# Mutating an antibody Fv against a PadR family transcriptional regulator

Target, a PadR family transcriptional regulator from Eubacteriales: MKKELSKTSANKNIQNFEAQFKKSTTQLLVLHFLSKEEMYAYDIIRKTLELSNNVYKMPLLYNILNRLEEDNYIMQSRREVSKTNRVRVYYKITSNGLQYLLDLKHCYMQLSESVNNILFGEDSTT

Starting Fv: VH: QVHLEESGGGLVKPGGSLRLSCVASGFTSSNNPSSWIRQAPGKGLEWLSYISGDSFFTSNADSMKGRFTISRDNARSSLYLQVHSLRVEDTAVYYCARMDVSPSNPDELSMHWGQGTLVTVSS VL: QSALTQPPSASGTPGQRVTISCSGSSSNRNIEFFHWYQQLPGTAPKLLIYSINYRPSGVPDRFSGSRSGTSASLAISGLRSEDEADYYCAAEDLKKQLRVFGTGTKVTVL

Predicted complex (target, then binder):
């Protein structure tokens, strides 16, 4: 039988825009949290949900952690056994990661201000 | 034996231009973030300009108002500061500084400074 | 006004603990990643503390950094005569997109 074809192009395009925006910013958020303290993955997911009012759910967090670790921006710092007898792997940001995060925050501010100036700024030449 | 050596300073008249250079040697990577900083005689430090390791991000202090341009040539291990429209208040020792960040030593970060080059703006 | 304010001077006797404050403007939420630099007389500065509390290799552990809100502190424990220098805090100003220095503090060892 035919697959359902009911989803509109506009709804799919907006969802794709949101997904790409989140994908491009998730690495920044992970590094930001790890710059504050060592965390395991659940802490990062929980804090991101709380502070974003459930907008950022981080479904690809382990892929992001793996890439950041491969690039030496983060490393595993310690392991502990939780009260439920699960091993928690904590991550810490490295010195290279701190420098990268510093550059990312500056870049984010430059780009976000530039976009906002185009979208919402007053045109002083008109 | 990491070393940074600034050059291109000297005496210049108001309104003049200079190109400051900083040559790095002994670093394991050519892609380290770098900066120019100055210090007027008897005064504090002022951060002038920054270039990221990949050169995609640069920034300058507002006080320079487009008079200063930072650039780099990684093949020559060189950092540059082009300075235009010099004023008497630009008289200072100009330092280059370079972070030493390495993938092989991700938790070892240091910053190296040159000896400085004096720029004197006087008629 | 300067973005980061430090006391102009601080002093102590050998063995004492000296603390230097660095205060950002109360309205400026764009100040992050506090750093500290030491400048010995007649020399170029050197990085002492990176991003609040990271101590580069070769910096003695009697130097430590901390942060509370929009302010940062450098502590020098076990003060020695060789610690007599100018100390500058710095931070990332995310609005200016550049690192900015504090006003500087001259530490005197009595």
């Amino acid at each position: 039988m035919k697959k359902e074809l009911s989803k509109t192009s506009a709804n799919k395009n907006i969802q794709n825009f949101e997904a790409q925006f989140k994908k491009s910013t998730t690495q920044l958020l992970v590094l930001h949290f790890l710059s504050k303290e060592e965390m395991y993955a659940y802490d990062i997911i929980r804090k991101t949900l709380e502070l974003s009012n459930n907008v950022y759910k981080m479904p690809l967090l382990y892929n992001i952690l793996n890439r950041l670790e491969e690039d030496n921006y983060i490393m595993q710092s310690r392991r502990e056994v939780s009260k439920t007898n699960r091993v928690r792997v904590y991550y810490k940001i490295t010195s290279n990661g701190l420098q990268y995060l510093l550059d990312l925050k500056h870049c984010y501010m430059q780009l976000s201000e530039s976009v906002n100036n185009i979208l919402f700024g007053e045109d002083s030449t008109t | 034996q990491v070393h940074l050596e600034e050059s291109g300073g000297g005496l210049v008249k108001p309104g003049g231009s200079l190109r400051l250079s900083c040559v790095a040697s002994g670093f394991t990577s050519s892609n380290n973030p770098s900066s120019w900083i100055r210090q007027a005689p008897g005064k504090g430090l002022e951060w002038l300009s920054y270039i990221s390791g990949d050169s995609f991000f640069t920034s300058n202090a507002d006080s320079m108002k487009g008079r200063f341009t930072i650039s780099r040539d990684n093949a020559r291990s060189s950092l540059y500061l082009q300075v235009h429209s010099l004023r008497v208040e630009d008289t200072a020792v100009y330092y280059c500084a370079r972070m030493d960040v390495s993938p092989s030593n991700p938790d070892e970060l240091s910053m190296h400074w040159g000896q400085g080059t004096l720029v004197t703006v006087s008629s | 006004q300067s973005a980061l304010t430090q006391p102009p001077s601080a002093s102590g006797t050998p063995g004492q603990r000296v603390t230097i404050s660095c205060s950002g403007s109360s309205s400026n939420r764009n100040i992050e990643f506090f750093h500290w630099y030491q400048q010995l007389p007649g020399t170029a500065p050197k990085l002492l503390i990176y991003s609040i509390n990271y101590r580069p290799s070769g910096v003695p552990d009697r130097f430590s950094g901390s942060r509370s809100g929009t302010s940062a502190s450098l502590a020098i424990s076990g003060l020695r005569s060789e610690d007599e220098a100018d100390y500058y805090c710095a931070a990332e100003d995310l609005k200016k997109q550049l690192r900015v220095f504090g006003t500087g503090t001259k530490v005197t060892v009595l």

The site was largely helical, running along the target from S95 to E113, with K92 and I93 on a neighbouring strand and N72 in a loop. In the starting Fv, CDR-H3 met target N72, K92, S95 and N96, while CDR-H2 reached Q99, D103, H106 and Q110. VL covered the target leucines L98, L101 and L102, along with K105 and H106.

All structures and binding effects described here came from computation, not from measurement. Residues are numbered sequentially along each chain, without an antibody numbering scheme. Each variant was compared with its parent, the best design up to that point.

## VH P106H + D107I

Predicted binding after VH P106H + D107I was far worse than that of the parent. In CDR-H3, P106 had rested against target N72 and made backbone hydrogen bonds with S95 and N96. VH D107 had formed a salt bridge with target K92 and hydrogen bonds with S95. The variant could not be placed reliably, so the lost charge and an altered loop shape were only possible explanations.

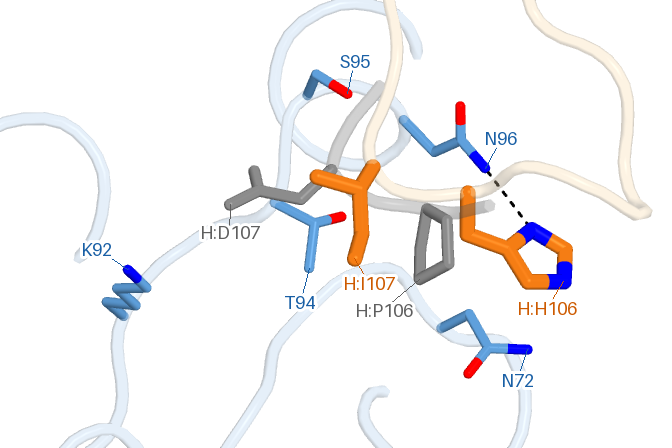
VH P106H + D107I, with old side chains in gray, new ones in orange, and target N72, K92, T94, S95 and N96 in blue. In every panel, a dashed line is a polar contact in that particular model; the text follows the consensus of the predictions, so the two can differ.

## VL K95Y + R99L

With VL K95Y + R99L in place, modelled binding was much weaker than for the parent. Both CDR-L3 residues had only grazed the target, K95 at target E113 and R99 at target Q99 and L102. No dependable binding geometry emerged, and such faint original contacts did not explain so large a loss.

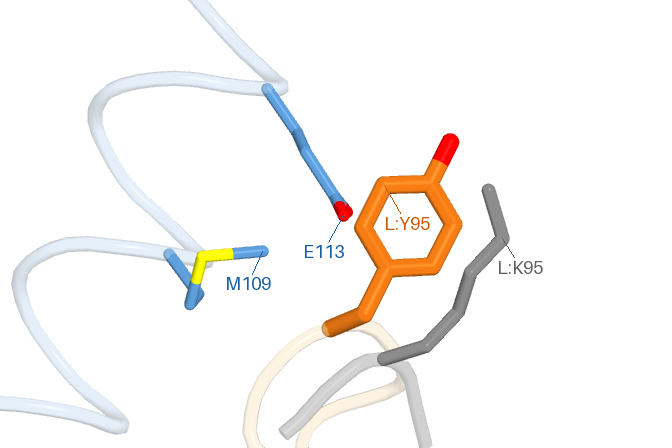
VL K95Y, overlaid on the parent's pose, near target M109 and E113.

## VH N105H + VL L94V

The outcome of VH N105H + VL L94V was a predicted loss of binding. VL L94, in CDR-L3, had packed against target K105 and H106, whereas the shorter valine only brushed K105 and M109. VH H105 lost a faint contact with target N96, and VL hydrogen bonds to target Q99 and H106 disappeared. Reduced packing was a plausible cause, although the mutations were not tested separately.

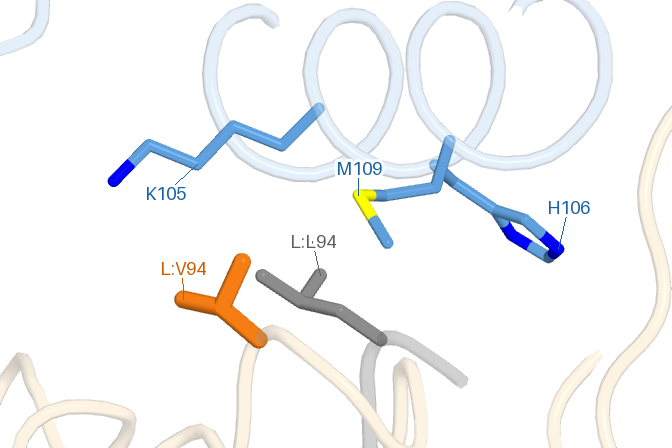
VL L94V beside target K105, H106 and M109.

## VH L109W

According to the model, VH L109W likely diminished binding greatly. The CDR-H3 leucine had lain against target S95, and with tryptophan the Fv had no convincing placement. The bulky indole probably did not fit where the loop approached the start of the target helix.

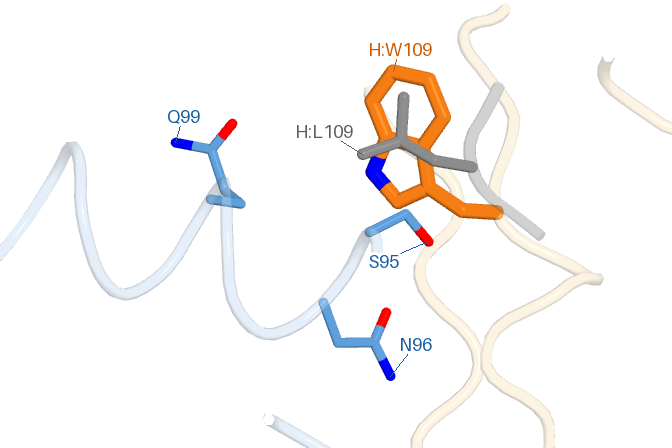
VH L109W beside target S95, N96 and Q99.

## VL L94F

VL L94F was predicted to leave the Fv better able to bind the target. Phenylalanine kept leucine's partners, target K105 and H106, and its flat ring may have fitted better against the lysine's hydrocarbon stem and the histidine ring. Elsewhere, VL Q97 gained a hydrogen bond to target Q110, while VL F33 and Y54 lost some packing. This variant became the parent.

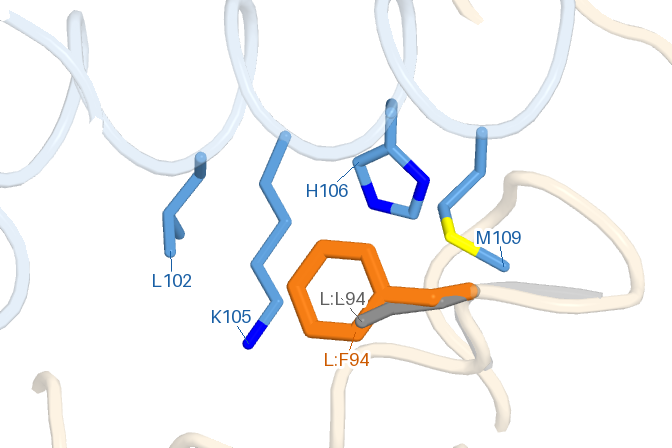
VL L94F with target L102, K105, H106 and M109.

## VH G53A + VL Y50F

Here is what VH G53A + VL Y50F did: it raised predicted affinity. The framework residue VL Y50 had touched target L98 and hydrogen-bonded to Q99. Without its hydroxyl, the ring packed against target L98, Q99 and L102, suggesting that this leucine-rich patch suited a nonpolar group. VH position 53, in CDR-H2, made no stable contact before or after, but an indirect contribution remained possible. Both mutations were carried forward.

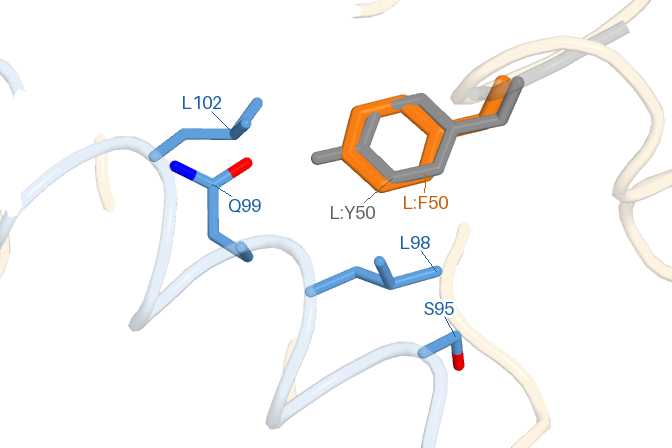
VL Y50F with target S95, L98, Q99 and L102.

## VL F50Q + F94E

Computed binding after VL F50Q + F94E was far worse than that of the parent. The two rings had covered target L98, Q99 and L102 on one side and K105 and H106 on the other. Their polar replacements yielded no reliable complex. Any attraction between glutamate and target K105 apparently could not make up for removing both rings.

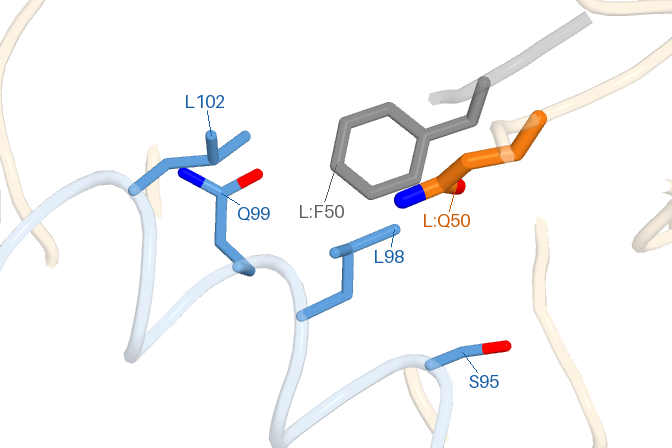
VL F50Q with target S95, L98, Q99 and L102.

## VL F50Y + F94L

With VL F50Y + F94L in place, predicted binding was weaker than for the parent. Tyrosine recovered the hydrogen bond to target Q99 but gave up the phenylalanine's packing, and leucine held target K105 without H106. Because this double reversion retained VH G53A, it indicated that the alanine alone could not account for the progress so far.

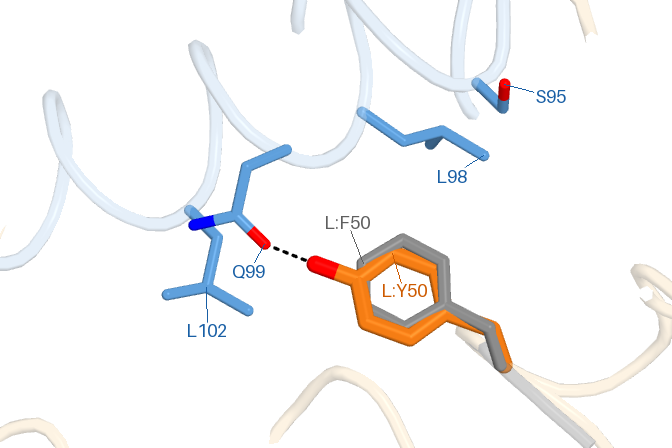
VL F50Y with target S95, L98, Q99 and L102.

## VH D107N + VL H35L

The outcome of VH D107N + VL H35L was a loss of modelled binding. Asparagine preserved the contact with target T94 and the hydrogen bond to the S95 backbone, but could not form the salt bridge with K92. That pointed to a role for the charge. However, VL H35L in CDR-L1 also removed a light touch on target L102 and may have contributed.

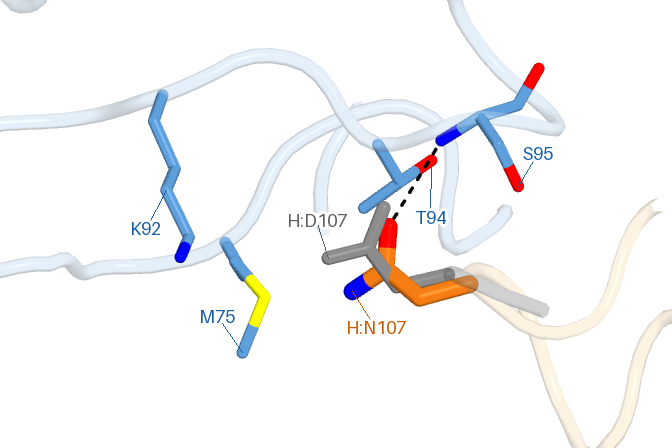
VH D107N near target M75, K92, T94 and S95.

## VL Y54T + F94N

Going by the model, VL Y54T + F94N likely diminished binding severely. VL Y54, in CDR-L2, had leaned on target S95, and VL F94 on target K105 and H106. The variant's position on the target was uncertain. Exchanging two aromatic rings for small polar groups presumably removed too much packing surface.

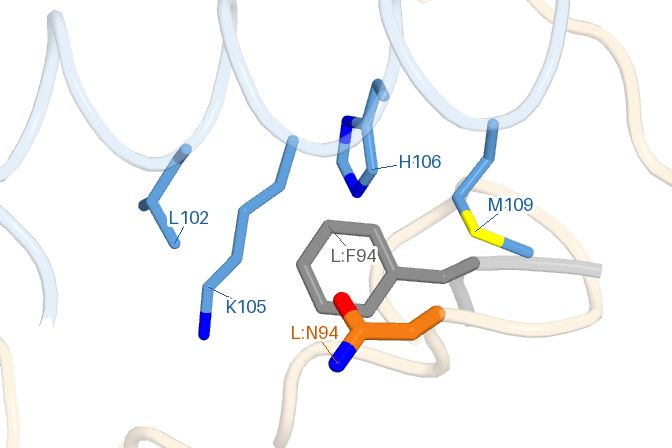
VL F94N with target L102, K105, H106 and M109.

## VH P106Y + L109K

VH P106Y + L109K was expected to leave the Fv less able to bind. Tyrosine kept proline's contacts, including the backbone hydrogen bonds with target S95 and N96. Lysine still engaged target S95 but lacked leucine's packing against Q99, and VH P103 lost its backbone hydrogen bond to target N72. Either mutation could have disturbed the seating of CDR-H3.

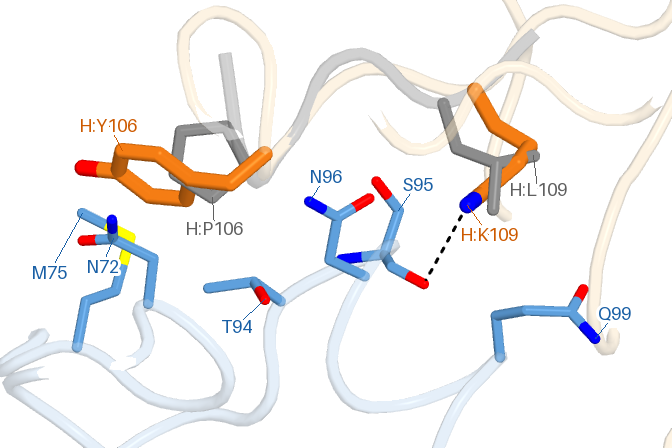
VH P106Y + L109K near target N72, T94, S95, N96 and Q99.

## VH Y50A + VL F94W

The effect of VH Y50A + VL F94W was to lower predicted affinity. Tryptophan reached target L102 and M109 as well as K105 and H106. Meanwhile, alanine erased the hydrogen bonds from VH Y50, in CDR-H2, to target Q99 and D103, and some CDR-H3 contacts vanished. These losses may have outweighed the broader packing, so tryptophan's own value stayed unresolved.

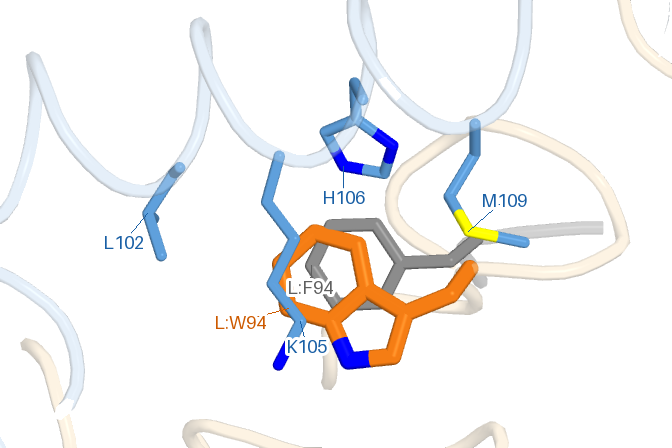
VL F94W with target L102, K105, H106 and M109.

## VL Q97S

Predicted binding after VL Q97S was on par with that of the parent. The CDR-L3 glutamine had packed against target M109 and Q110, while serine only skimmed H106 and Q110. That packing seemed to contribute little, and the parent was retained.

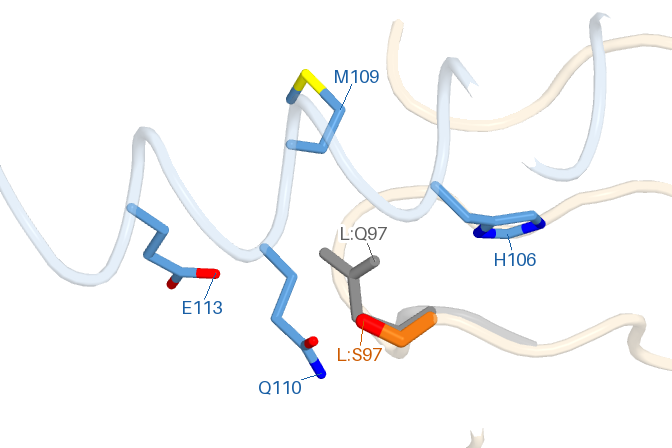
VL Q97S near target H106, M109, Q110 and E113.

## VL N30Y + Y54R

With VL N30Y + Y54R in place, computed binding was stronger than for the parent. In CDR-L1, N30 had lacked a lasting contact, whereas tyrosine reached target M109. At VL 54, arginine replaced packing on target S95 with hydrogen bonds to S95 and the I93 backbone, and also lay against L98. Its long stem and hydrogen-donating tip appeared to suit this mixed surface. Either mutation could have driven the gain, and both entered the new parent.

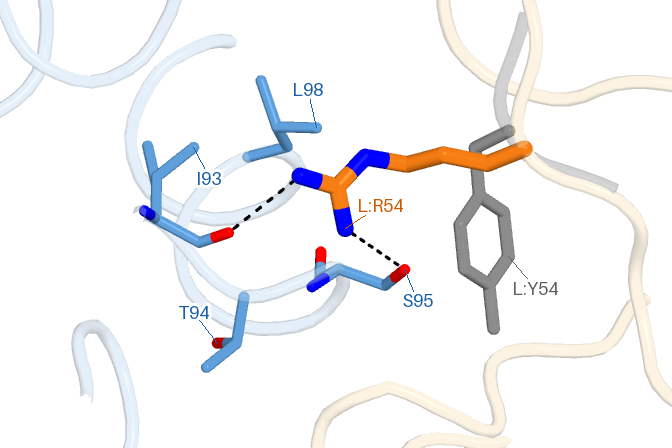
VL Y54R with target I93, T94, S95 and L98.

## VL S51R

The outcome of VL S51R was a predicted loss of binding. The CDR-L2 serine had scarcely met target L98. Arginine packed against it and hydrogen-bonded to the target S35 backbone, but also brought a positive charge close to target K36. Repulsion, together with lost packing between VL F33 and target S35, probably cost more than the new contacts returned.

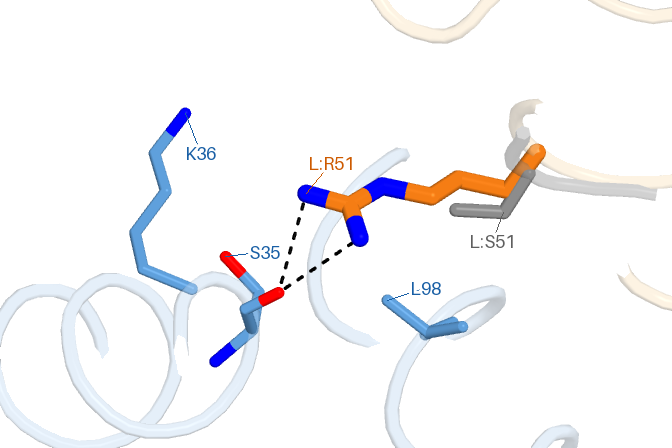
VL S51R near target S35, K36 and L98.

## VH F57V + VL F94D

From what the model said, VH F57V + VL F94D likely diminished binding by a wide margin. In CDR-H2, valine kept contact with target H106 and C107 but no longer reached Q110. Aspartate at VL 94 lost the ring's hold on target K105 and H106, despite its complementary charge to the lysine. This fitted the earlier results with polar residues there, although the valine may have shared the blame.

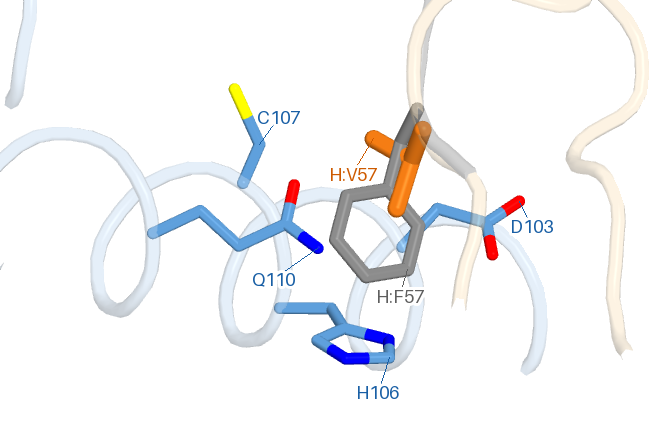
VH F57V with target D103, H106, C107 and Q110.

## VL E32D + Q97K

VL E32D + Q97K was predicted to leave the Fv about as able to bind as the parent. In CDR-L1, the shorter acid switched its salt bridge from target K105 to K36. VL K97 kept the packing on target M109 and Q110, trading hydrogen bonds to Q110 and E113 for a salt bridge with E113. These exchanges may have roughly balanced, and neither mutation was kept.

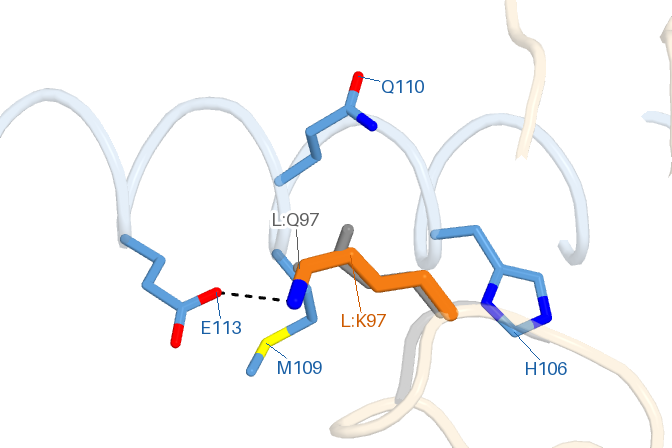
VL Q97K near target H106, M109, Q110 and E113.

## The final design

The best design carried VH G53A and VL N30Y + Y50F + Y54R + L94F. Its predicted binding was far better than that of the starting Fv, and its interface was modelled with confidence.

Final Fv: VH: QVHLEESGGGLVKPGGSLRLSCVASGFTSSNNPSSWIRQAPGKGLEWLSYISADSFFTSNADSMKGRFTISRDNARSSLYLQVHSLRVEDTAVYYCARMDVSPSNPDELSMHWGQGTLVTVSS VL: QSALTQPPSASGTPGQRVTISCSGSSSNRYIEFFHWYQQLPGTAPKLLIFSINRRPSGVPDRFSGSRSGTSASLAISGLRSEDEADYYCAAEDFKKQLRVFGTGTKVTVL

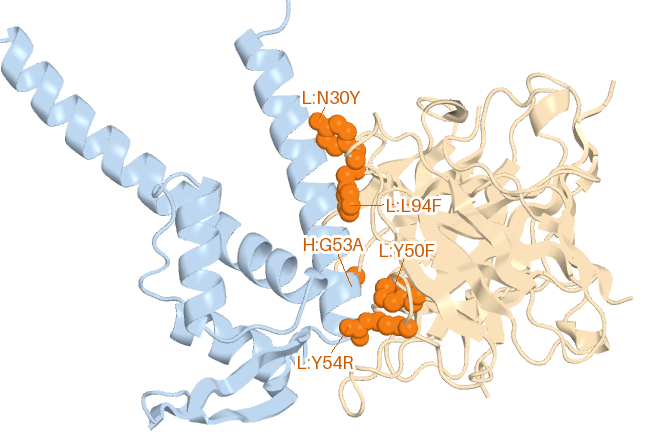
The final complex, with the target in pale blue, the Fv in pale orange and side chains that differ from the start as orange spheres.

## What this target wanted from a binder

The predictions favored aromatic packing along the target helix. The clearest case was phenylalanine at VL 94, against target K105 and H106, the only gain traced to a single mutation. Every variant with valine or a polar residue there fared worse, though each carried a second change. Paired mutations also supported phenylalanine at VL 50 over target L98 and L102, tyrosine at VL 30 against target M109, and arginine at VL 54 donating hydrogen bonds to target I93 and S95.

In VH, the predictions favored keeping the original contacts: proline at 106 with its backbone bonded to target S95 and N96, an acid at 107 facing target K92, and leucine at 109. They likewise favored VH Y50 bonding to target Q99 and D103, and VH F57 spanning target H106 to Q110. Most of this evidence also came from pairs.

VL 97 appeared tolerant, accepting serine or lysine. The changes to avoid, by these predictions, were tryptophan at VH 109, arginine at VL 51 beside target K36, and polar or acidic replacements for the phenylalanines at VL 50 and 94.